The target was the divalent-cation tolerance protein CutA from the Bacteroidota/Chlorobiota group.

Target sequence: MGTEFILVLTTIEKYLNAVQIAKVLIAEKLAACCTILQNATSFYEWQGALEDRKENVLLIKTTKVKFEALRNRIVELHTDKVPEIISVKIDDGLKEYLSWVEATTM

Starting nanobody, numbered sequentially along the chain: QVQLVESGGGLVQAGGSLRLSCAASGFTFSKTNMHWYRQAPGKEREWVAAISNDSIFIHYADSVKGRFTISRDNAKNTVYLQMNSLKPEDTAVYYCNVDLKEEDRPSRSYWGQGTQVTVSS

Backbone model:
């Protein structure tokens, strides 16, 4: 089939910013569903120092063709200079759910 | 340089009201989301309320929902917290907060000096 479905992950420290991103992406039909997982802790190195922070993880369900617009919109709304925005291909899923994802993002 | 200056705190009886203000300077206020936090004696700082740059998205902690109202005036670079039906449990130092993008790090959090709110029974 021609439609590629993706799961996009992004992380952000403040909950309101996560909510803003989720609602904006849905209202603009860039995503079908955004789930926010609170109270994550991220560990990473930045400029030679080990850092950690509490963050919210957004799980964003959409289609491949929407990725560029979605990414650009998240960059505009995000508070990090270089935000984590990555996609994973959805290999398979409930057909009715995936059809809804496609229809909702048209 | 970034500055956040809170005002409007004071002593008030339970059931009363106060309006806090936070004057912001040194950044493009109209492009940022703003937050209020509070810290009671002997407790961790806790989040209270947040408002998006355009006031479309507003969120409150459960403990203040229905009693507190956050708002902003982008022309005056000011965010407000209207606090109604105050309880002794609302006694705390209230801080406003903003996160900004920085060239030399992922982001940076800025805080005001705080304003004391004391609610007596």
């Amino acid at each position: 089939m021609g439609t590629e479905f993706i799961l996009v992950l992004t992380t952000i420290e403040k909950y309101l910013n996560a909510v803003q991103i989720a609602k904006v992406l849905i209202a603009e039909k860039l995503a079908a569903c955004c789930t926010i997982l609170q109270n994550a802790t991220s560990f990473y190195e930045w400029q030679g120092a080990l850092e950690d922070r509490k963050e919210n993880v957004l799980l964003i369900k959409t289609t491949k063709v929407k990725f560029e617009a979605l990414r650009n919109r998240i960059v505009e709304l995000h508070t990090d200079k270089v935000p984590e925005i990555i996609s994973v291909k959805i290999d398979d899923g409930l057909k009715e759910y995936l059809s809804w994802v496609e229809a909702t993002t048209m | 340089q970034v500055q956040l200056v809170e005002s409007g705190g004071g002593l008030v009886q339970a059931g009363g009201s106060l309006r806090l203000s936070c004057a912001a300077s040194g950044f493009t206020f109209s492009k940022t989301n703003m937050h209020w936090y509070r810290q009671a004696p002997g407790k961790e700082r806790e989040w209270v309320a947040a408002i998006s740059n355009d006031s479309i998205f507003i969120h409150y902690a459960d403990s203040v929902k229905g009693r507190f109202t956050i708002s902003r005036d982008n022309a005056k670079n000011t965010v407000y917290l209207q606090m109604n039906s105050l309880k002794p449990e609302d006694t705390a130092v209230y801080y406003c907060n903003v996160d900004l993008k920085e060239e030399d790090r992922p982001s940076r959090s800025y805080w005001g000096q705080g304003t004391q709110v004391t609610v007596s029974s």

All structures and binding changes described here were predicted by computation, and none was measured.

## Round 1: S107N

The first replacement, S107N, altered a CDR3 serine that hydrogen-bonded to the target's Asp80. The variant was predicted to bind on par with the starting design, which remained the running best. Asn107 found no lasting partner, while the binder's framework residue Tyr37 came against target Lys14, perhaps offsetting the lost bond.

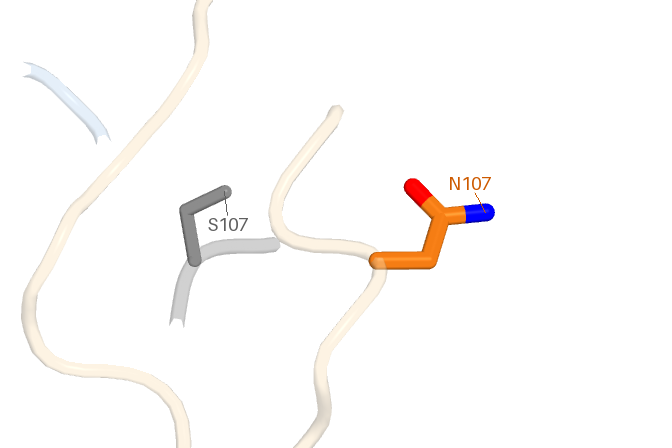
S107N with the old binder overlaid on the new pose, the old side chain gray and the new one orange; target residues, blue in these close-ups, are too distant to appear here. These views use one predicted model apiece and draw its polar contacts as dashes; the text goes by what most predictions agree on, which may be fewer bonds.

## Round 2: P106F

Pro106 in CDR3 rested against the target's Trp46 and shared a backbone hydrogen bond with its Lys81. The computed binding outlook for P106F was positive, and the variant became the running best.

Phe106 reached across target Tyr44, Trp46 and Arg53. The binder's Arg105 took over the backbone bond to Lys81, although it now lay near the like-charged Arg53, and the binder's Glu103 lost its salt bridge to Lys81. A phenyl ring suits aromatic neighbors and the flat face of an arginine, so broader packing probably outweighed these costs.

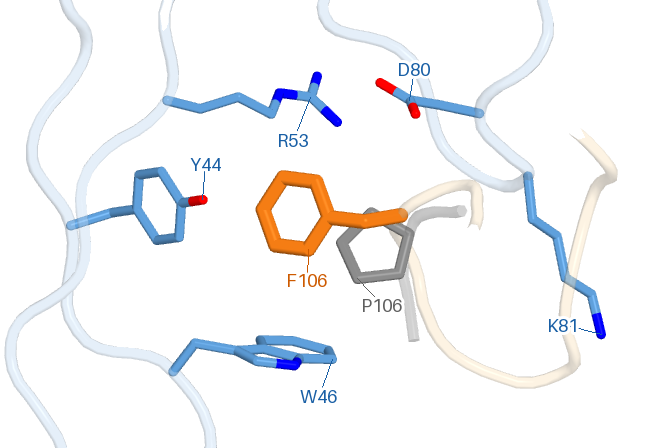
P106F with target Tyr44, Trp46, Arg53, Asp80 and Lys81.

## Round 3: D104E/S107N

In CDR3, Asp104 now lay against the target's Trp46, while Ser107 touched its Thr79 and hydrogen-bonded to its Asp80. Compared with the running best, the binder carrying D104E/S107N showed a predicted gain in affinity, and both replacements were kept.

Glu104 only brushed target Trp46, Gln47 and Lys81. Asn107 retained the serine's contacts and added hydrogen bonds to target Glu13 and Thr79, as suits an amide that both donates and accepts. S107N alone had been neutral, so its value may have depended on the altered loop around it, or the gain may have come from Glu104.

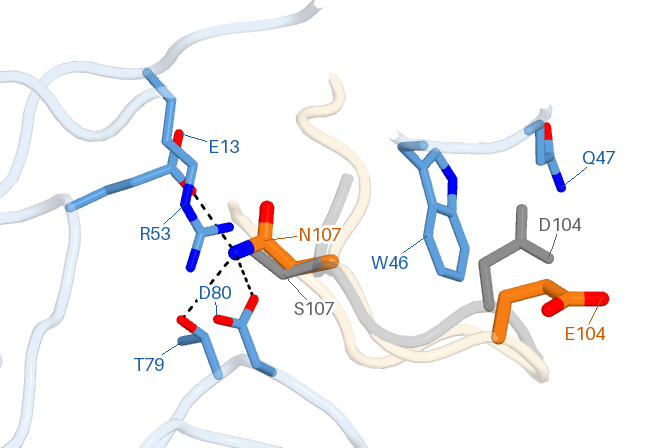
S107N and D104E with target Glu13, Trp46, Gln47, Arg53, Thr79 and Asp80.

## Round 4: H35Y/L100S

His35 in CDR1 leaned on the target's Lys14, and Leu100 in CDR3 grazed its Thr79. H35Y/L100S was judged likely to cause a large loss of affinity and was dropped.

Tyr35 kept the Lys14 contact and hydrogen-bonded to target Asn17, while Ser100 had no consistent partner. The binder's Asn107 gained a bond to target Arg53 but lost bonds to Thr79 and Asp80. The larger ring may have shifted the binder, or the missing leucine may have loosened CDR3.

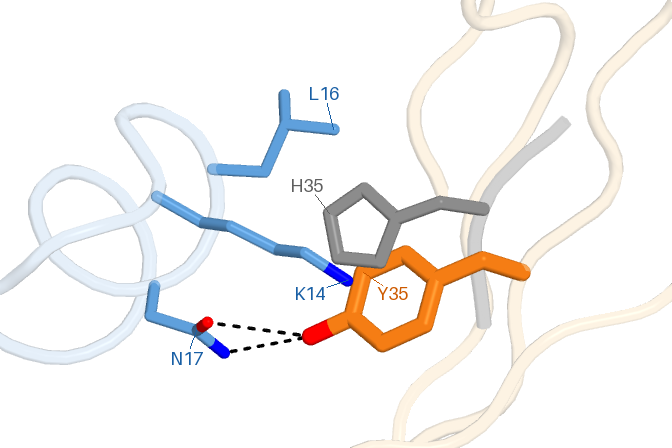
H35Y with target Lys14, Leu16 and Asn17.

## Round 5: F106Y

F106Y added a hydroxyl to the binder ring lying against target Tyr44, Trp46 and Arg53. The variant was expected to bind more weakly than the running best, so phenylalanine stayed. Tyr106 touched the same residues, and the contacts did not explain the loss. One possibility was that the hydroxyl gave up water without finding a compensating partner.

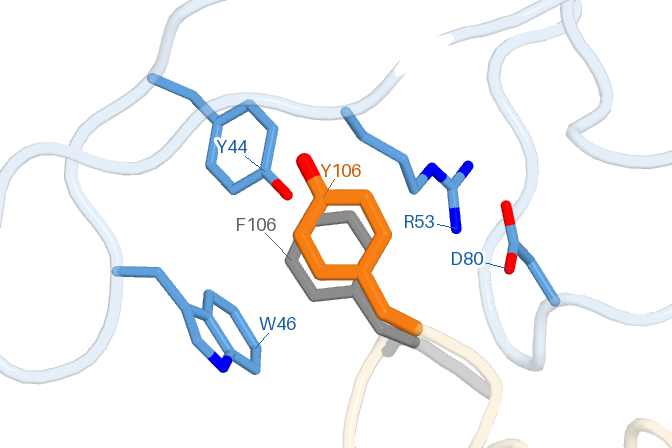
F106Y with target Tyr44, Trp46, Arg53 and Asp80.

## Round 6: T32N/H59V

Thr32 in CDR1 made no persistent contact, and His59 in CDR2 lay against the target's Tyr15. The predicted outlook for binding with T32N/H59V was favorable, and the pair entered the running best.

Asn32 also stayed clear of the target, whereas Val59 touched both Tyr15 and Leu16. The binder's His35 reached Leu16 too, although its Asn53 lost a hydrogen bond to target Gln20. A compact nonpolar side chain plausibly fitted this hydrophobic patch better, but neither replacement was tested alone.

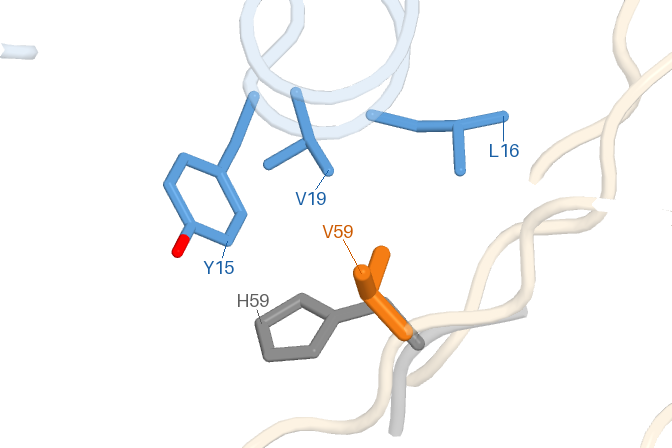
H59V with target Tyr15, Leu16 and Val19.

## Round 7: I51Y/N107V

Ile51 in CDR2 had only marginal contact with target Leu16, while the binder's Asn107 hydrogen-bonded to Glu13, Thr79 and Asp80. Against the running best, I51Y/N107V showed a large loss of predicted affinity and was discarded.

The binder could not be placed reliably, so no new contacts could be assigned. Valine cannot form side-chain hydrogen bonds, and a bulky tyrosine might have distorted CDR2; either could have contributed.

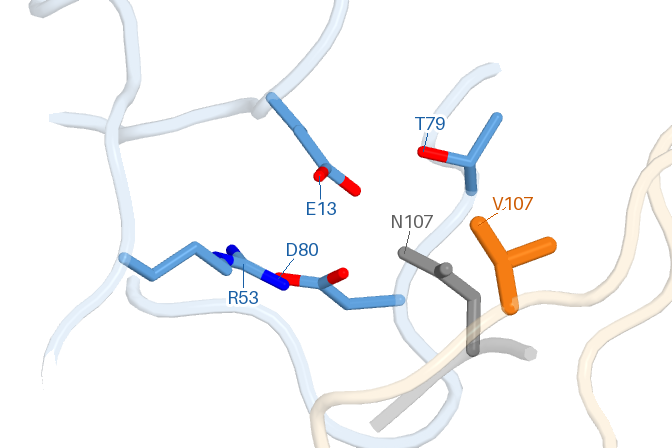
N107V with target Glu13, Arg53, Thr79 and Asp80.

## Round 8: F57G

Phe57 in CDR2 covered Gln20, Lys23 and Val24 on a target helix. The modelled verdict on F57G was a steep fall in affinity, and it was not kept. Gly57 merely skimmed target Leu16, and the binder's Glu104 lost a hydrogen bond it had been making to Gln47. Removing the ring probably uncovered the valine and the aliphatic stems of the glutamine and lysine.

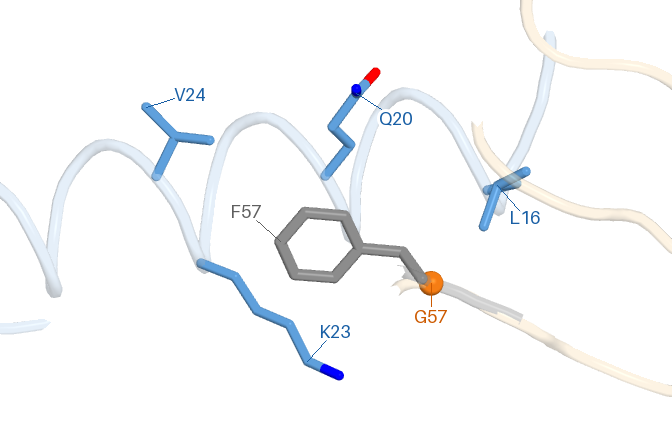
F57G with target Leu16, Gln20, Lys23 and Val24.

## Round 9: E104Y

E104Y replaced the CDR3 glutamate hydrogen-bonded to target Gln47. The variant was predicted to bind far more weakly than the running best and was set aside.

Tyr104 made only glancing contact with target Lys81. The binder's Arg105 and Asn107 lost hydrogen bonds to Val82 and Asp80, respectively, and its His35 left Leu16. The ring apparently unsettled neighboring interactions as well as forfeiting the glutamate's own.

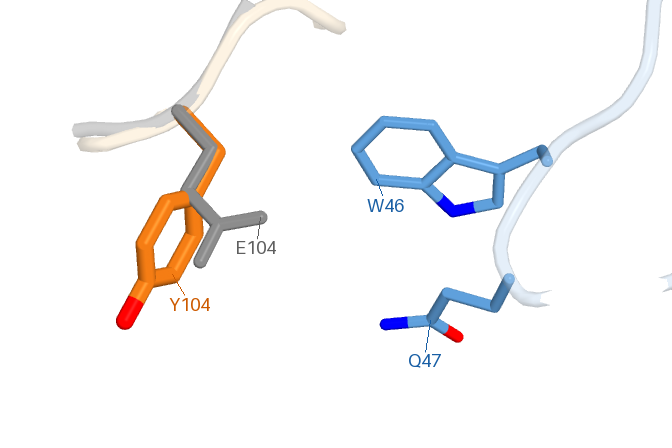
E104Y with target Trp46 and Gln47.

## Round 10: E102S

Glu102 in CDR3 just reached the target's Lys81. The computed binding outlook for E102S was neutral, leaving the running best unchanged. Ser102 was equally peripheral, which suggested that the negative charge had contributed little despite the nearby lysine.

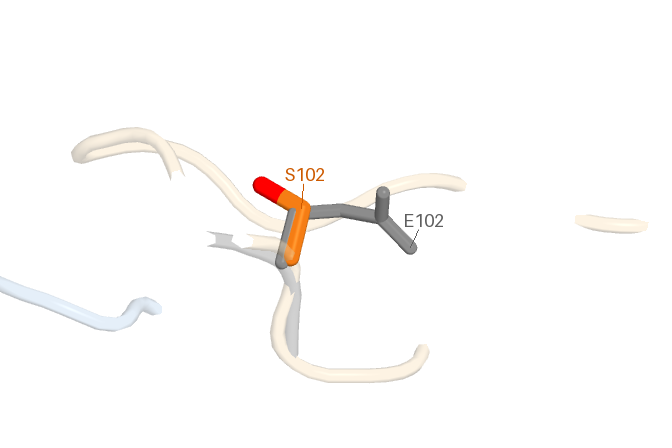
E102S, with no target residue near enough to be drawn.

## Round 11: H35F/L100A

The binder's His35 now touched target Lys14 and Leu16, and its Leu100 still skirted Thr79. Relative to the running best, H35F/L100A lost predicted affinity and was not adopted.

Phe35 and Ala100 reproduced the old contacts, leaving no visible cause. As in round 4, a larger ring at 35 came together with a smaller residue at 100, so the preference for histidine could not be separated from a need for leucine.

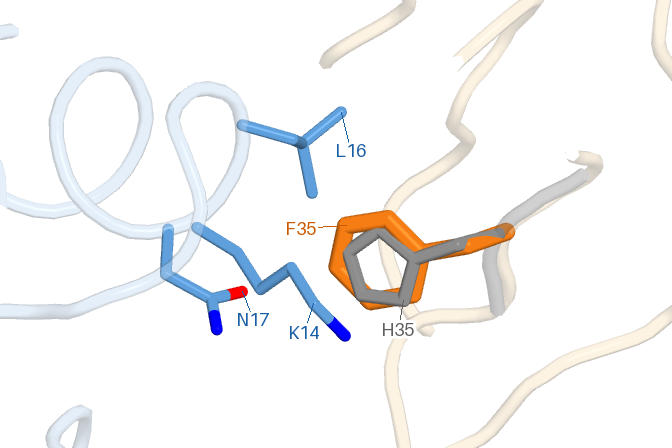
H35F with target Lys14, Leu16 and Asn17.

## Round 12: K101Q

Lys101 in CDR3 ran along target Thr79, Asp80 and Lys81 and hydrogen-bonded to the backbone of Val75 and His78. The prediction for K101Q was no real difference in affinity, and lysine was retained. Gln101 preserved the packing and bonded to the backbone of Asp80 instead. A long side chain with a polar tip seemed sufficient, with or without charge.

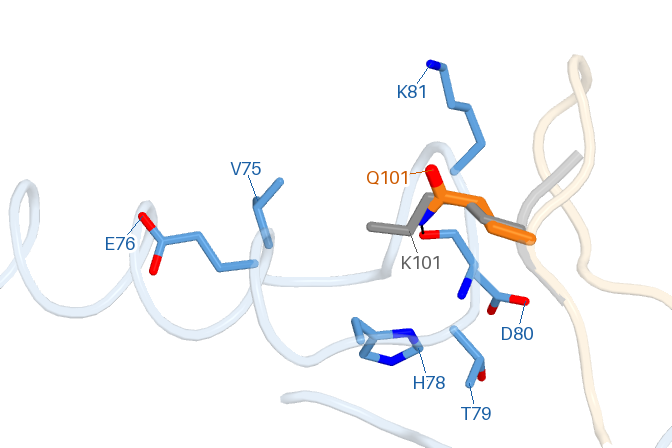
K101Q with target Val75, Glu76, His78, Thr79, Asp80 and Lys81.

## Round 13: F57I/S109I

The binder's Phe57 spanned target Gln20, Lys23 and Val24, while Ser109 in CDR3 lightly touched Lys14. The F57I/S109I variant was expected to show weaker binding than the running best and was rejected.

Ile57 held Gln20 and Lys23 but exchanged Val24 for Leu16 and Val19, and Ile109 stayed at the margin near target Glu13 and Lys14. The binder's Asn33 and Asn107 lost hydrogen bonds to Asn17 and Asp80, respectively, and its His35 parted from Leu16. Isoleucine may have been an incomplete substitute for the broad ring, though S109I could have shared the blame.

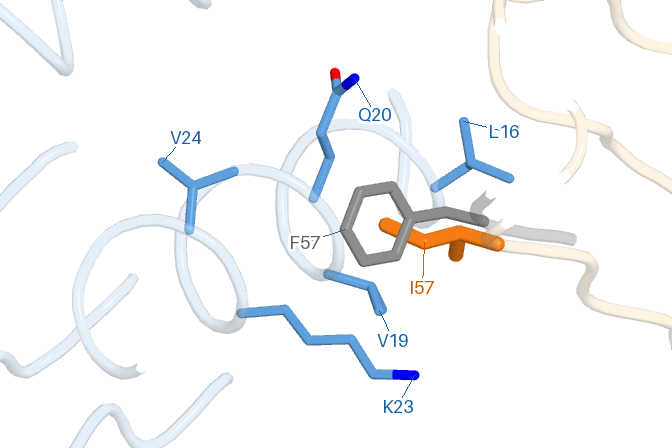
F57I with target Leu16, Val19, Gln20, Lys23 and Val24.

## Round 14: E102D/R105T

In CDR3, Glu102 sat at the fringe near target Lys81. Arg105 lay against Trp46 and Val82, paired its backbone with those of Lys81 and Val82, and made a further hydrogen bond to the Val82 backbone. For E102D/R105T the predicted effect on binding was negative, and neither replacement was kept.

Asp102 remained peripheral. Thr105 preserved the backbone pairing and Trp46 contact but lost the packing and extra bond at Val82, while the binder's His35 left Leu16 and its Asn107 lost a bond to Thr79. Since position 102 had tolerated serine, shortening the arginine was the likelier cause.

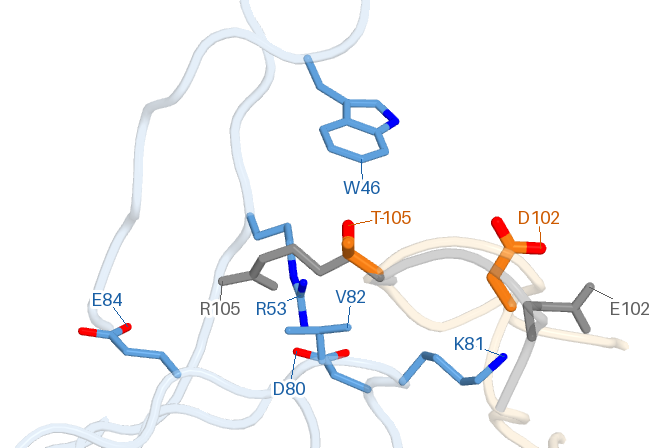
R105T and E102D with target Trp46, Arg53, Asp80, Lys81, Val82 and Glu84.

## Round 15: I58G

Ile58 in CDR2 scarcely met the target's Leu16. The binder carrying I58G showed lower modelled affinity than the running best, so isoleucine stayed.

Gly58 was similarly remote, but the binder's Phe57 shifted from target Val24 toward Leu16 and Val19. Its His35 lost Leu16, while its Asn53 regained the bond to Gln20. Ile58 may have mattered by steadying the loop that presented Phe57.

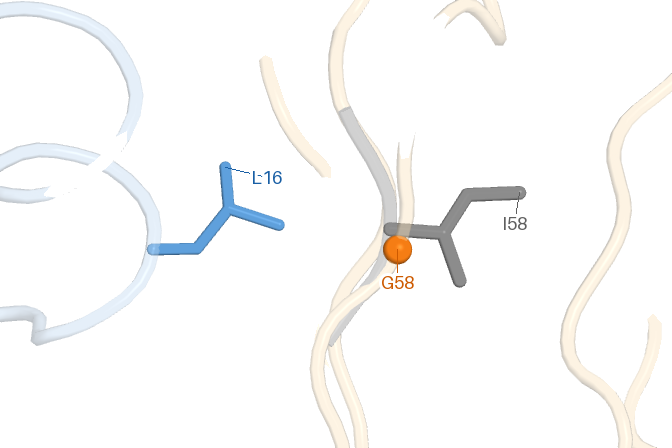
I58G with target Leu16.

## Round 16: S52T/F106R

Ser52 in CDR2 brushed target Leu16 and Gln20, and Phe106 in CDR3 lay across Tyr44, Trp46 and Arg53. S52T/F106R was judged likely to weaken binding greatly and was not carried forward.

Thr52 pressed more closely on Leu16 and Gln20. Arg106 formed a salt bridge with target Asp80 and a backbone bond with Lys81, but abandoned the aromatic patch and sat near the positive Arg53. The binder's Arg105 lost its backbone pairing, and its Glu104 lost Gln47. The salt bridge probably could not repay these losses, although S52T was not tested separately.

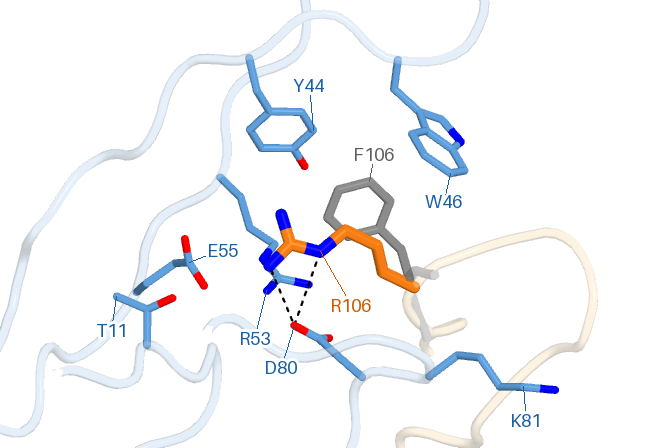
F106R with target Thr11, Tyr44, Trp46, Arg53, Glu55, Asp80 and Lys81.

## What the predictions favor

The best design overall came from round 6 and carried T32N/H59V/D104E/P106F/S107N. It had a confidently modelled interface and was predicted to bind far better than the starting nanobody.

Final sequence: QVQLVESGGGLVQAGGSLRLSCAASGFTFSKNNMHWYRQAPGKEREWVAAISNDSIFIVYADSVKGRFTISRDNAKNTVYLQMNSLKPEDTAVYYCNVDLKEEERFNRSYWGQGTQVTVSS

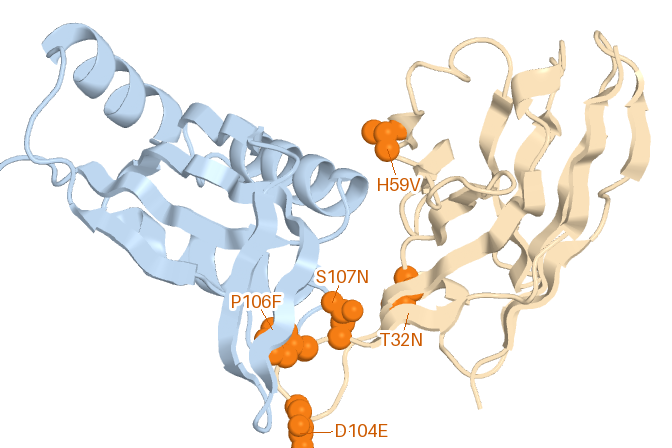
The final complex, with the target pale blue, the binder pale orange and the side chains that differ from the start shown as orange spheres.

On the target's helical face, the predictions favored binder Phe57 over Gln20, Lys23 and Val24, apparently supported by Ile58, with compact Val59 against Tyr15 and Leu16. Binder Asn33 hydrogen-bonded to Asn17 and Gln20, while His35, Tyr37, Asn97 and the salt-bridging Asp99 surrounded target Lys14, though of these only His35 was varied.

In CDR3, they favored a plain phenyl ring at 106 against target Tyr44, Trp46 and Arg53. Around it, polar side chains served well: Glu104 for target Gln47, the long Arg105 for Val82, and Asn107 for Glu13, Thr79 and Asp80. Binder position 101 accepted lysine or glutamine, and 102 tolerated serine.

The predictions argued against glycine at binder positions 57 or 58 and tyrosine at 104 or 106. With less certainty, because the replacements came in pairs, they also disfavored arginine at 106, isoleucine at 57, threonine at 105, tyrosine at 51 with valine at 107, and a larger ring at 35 with a smaller residue at 100.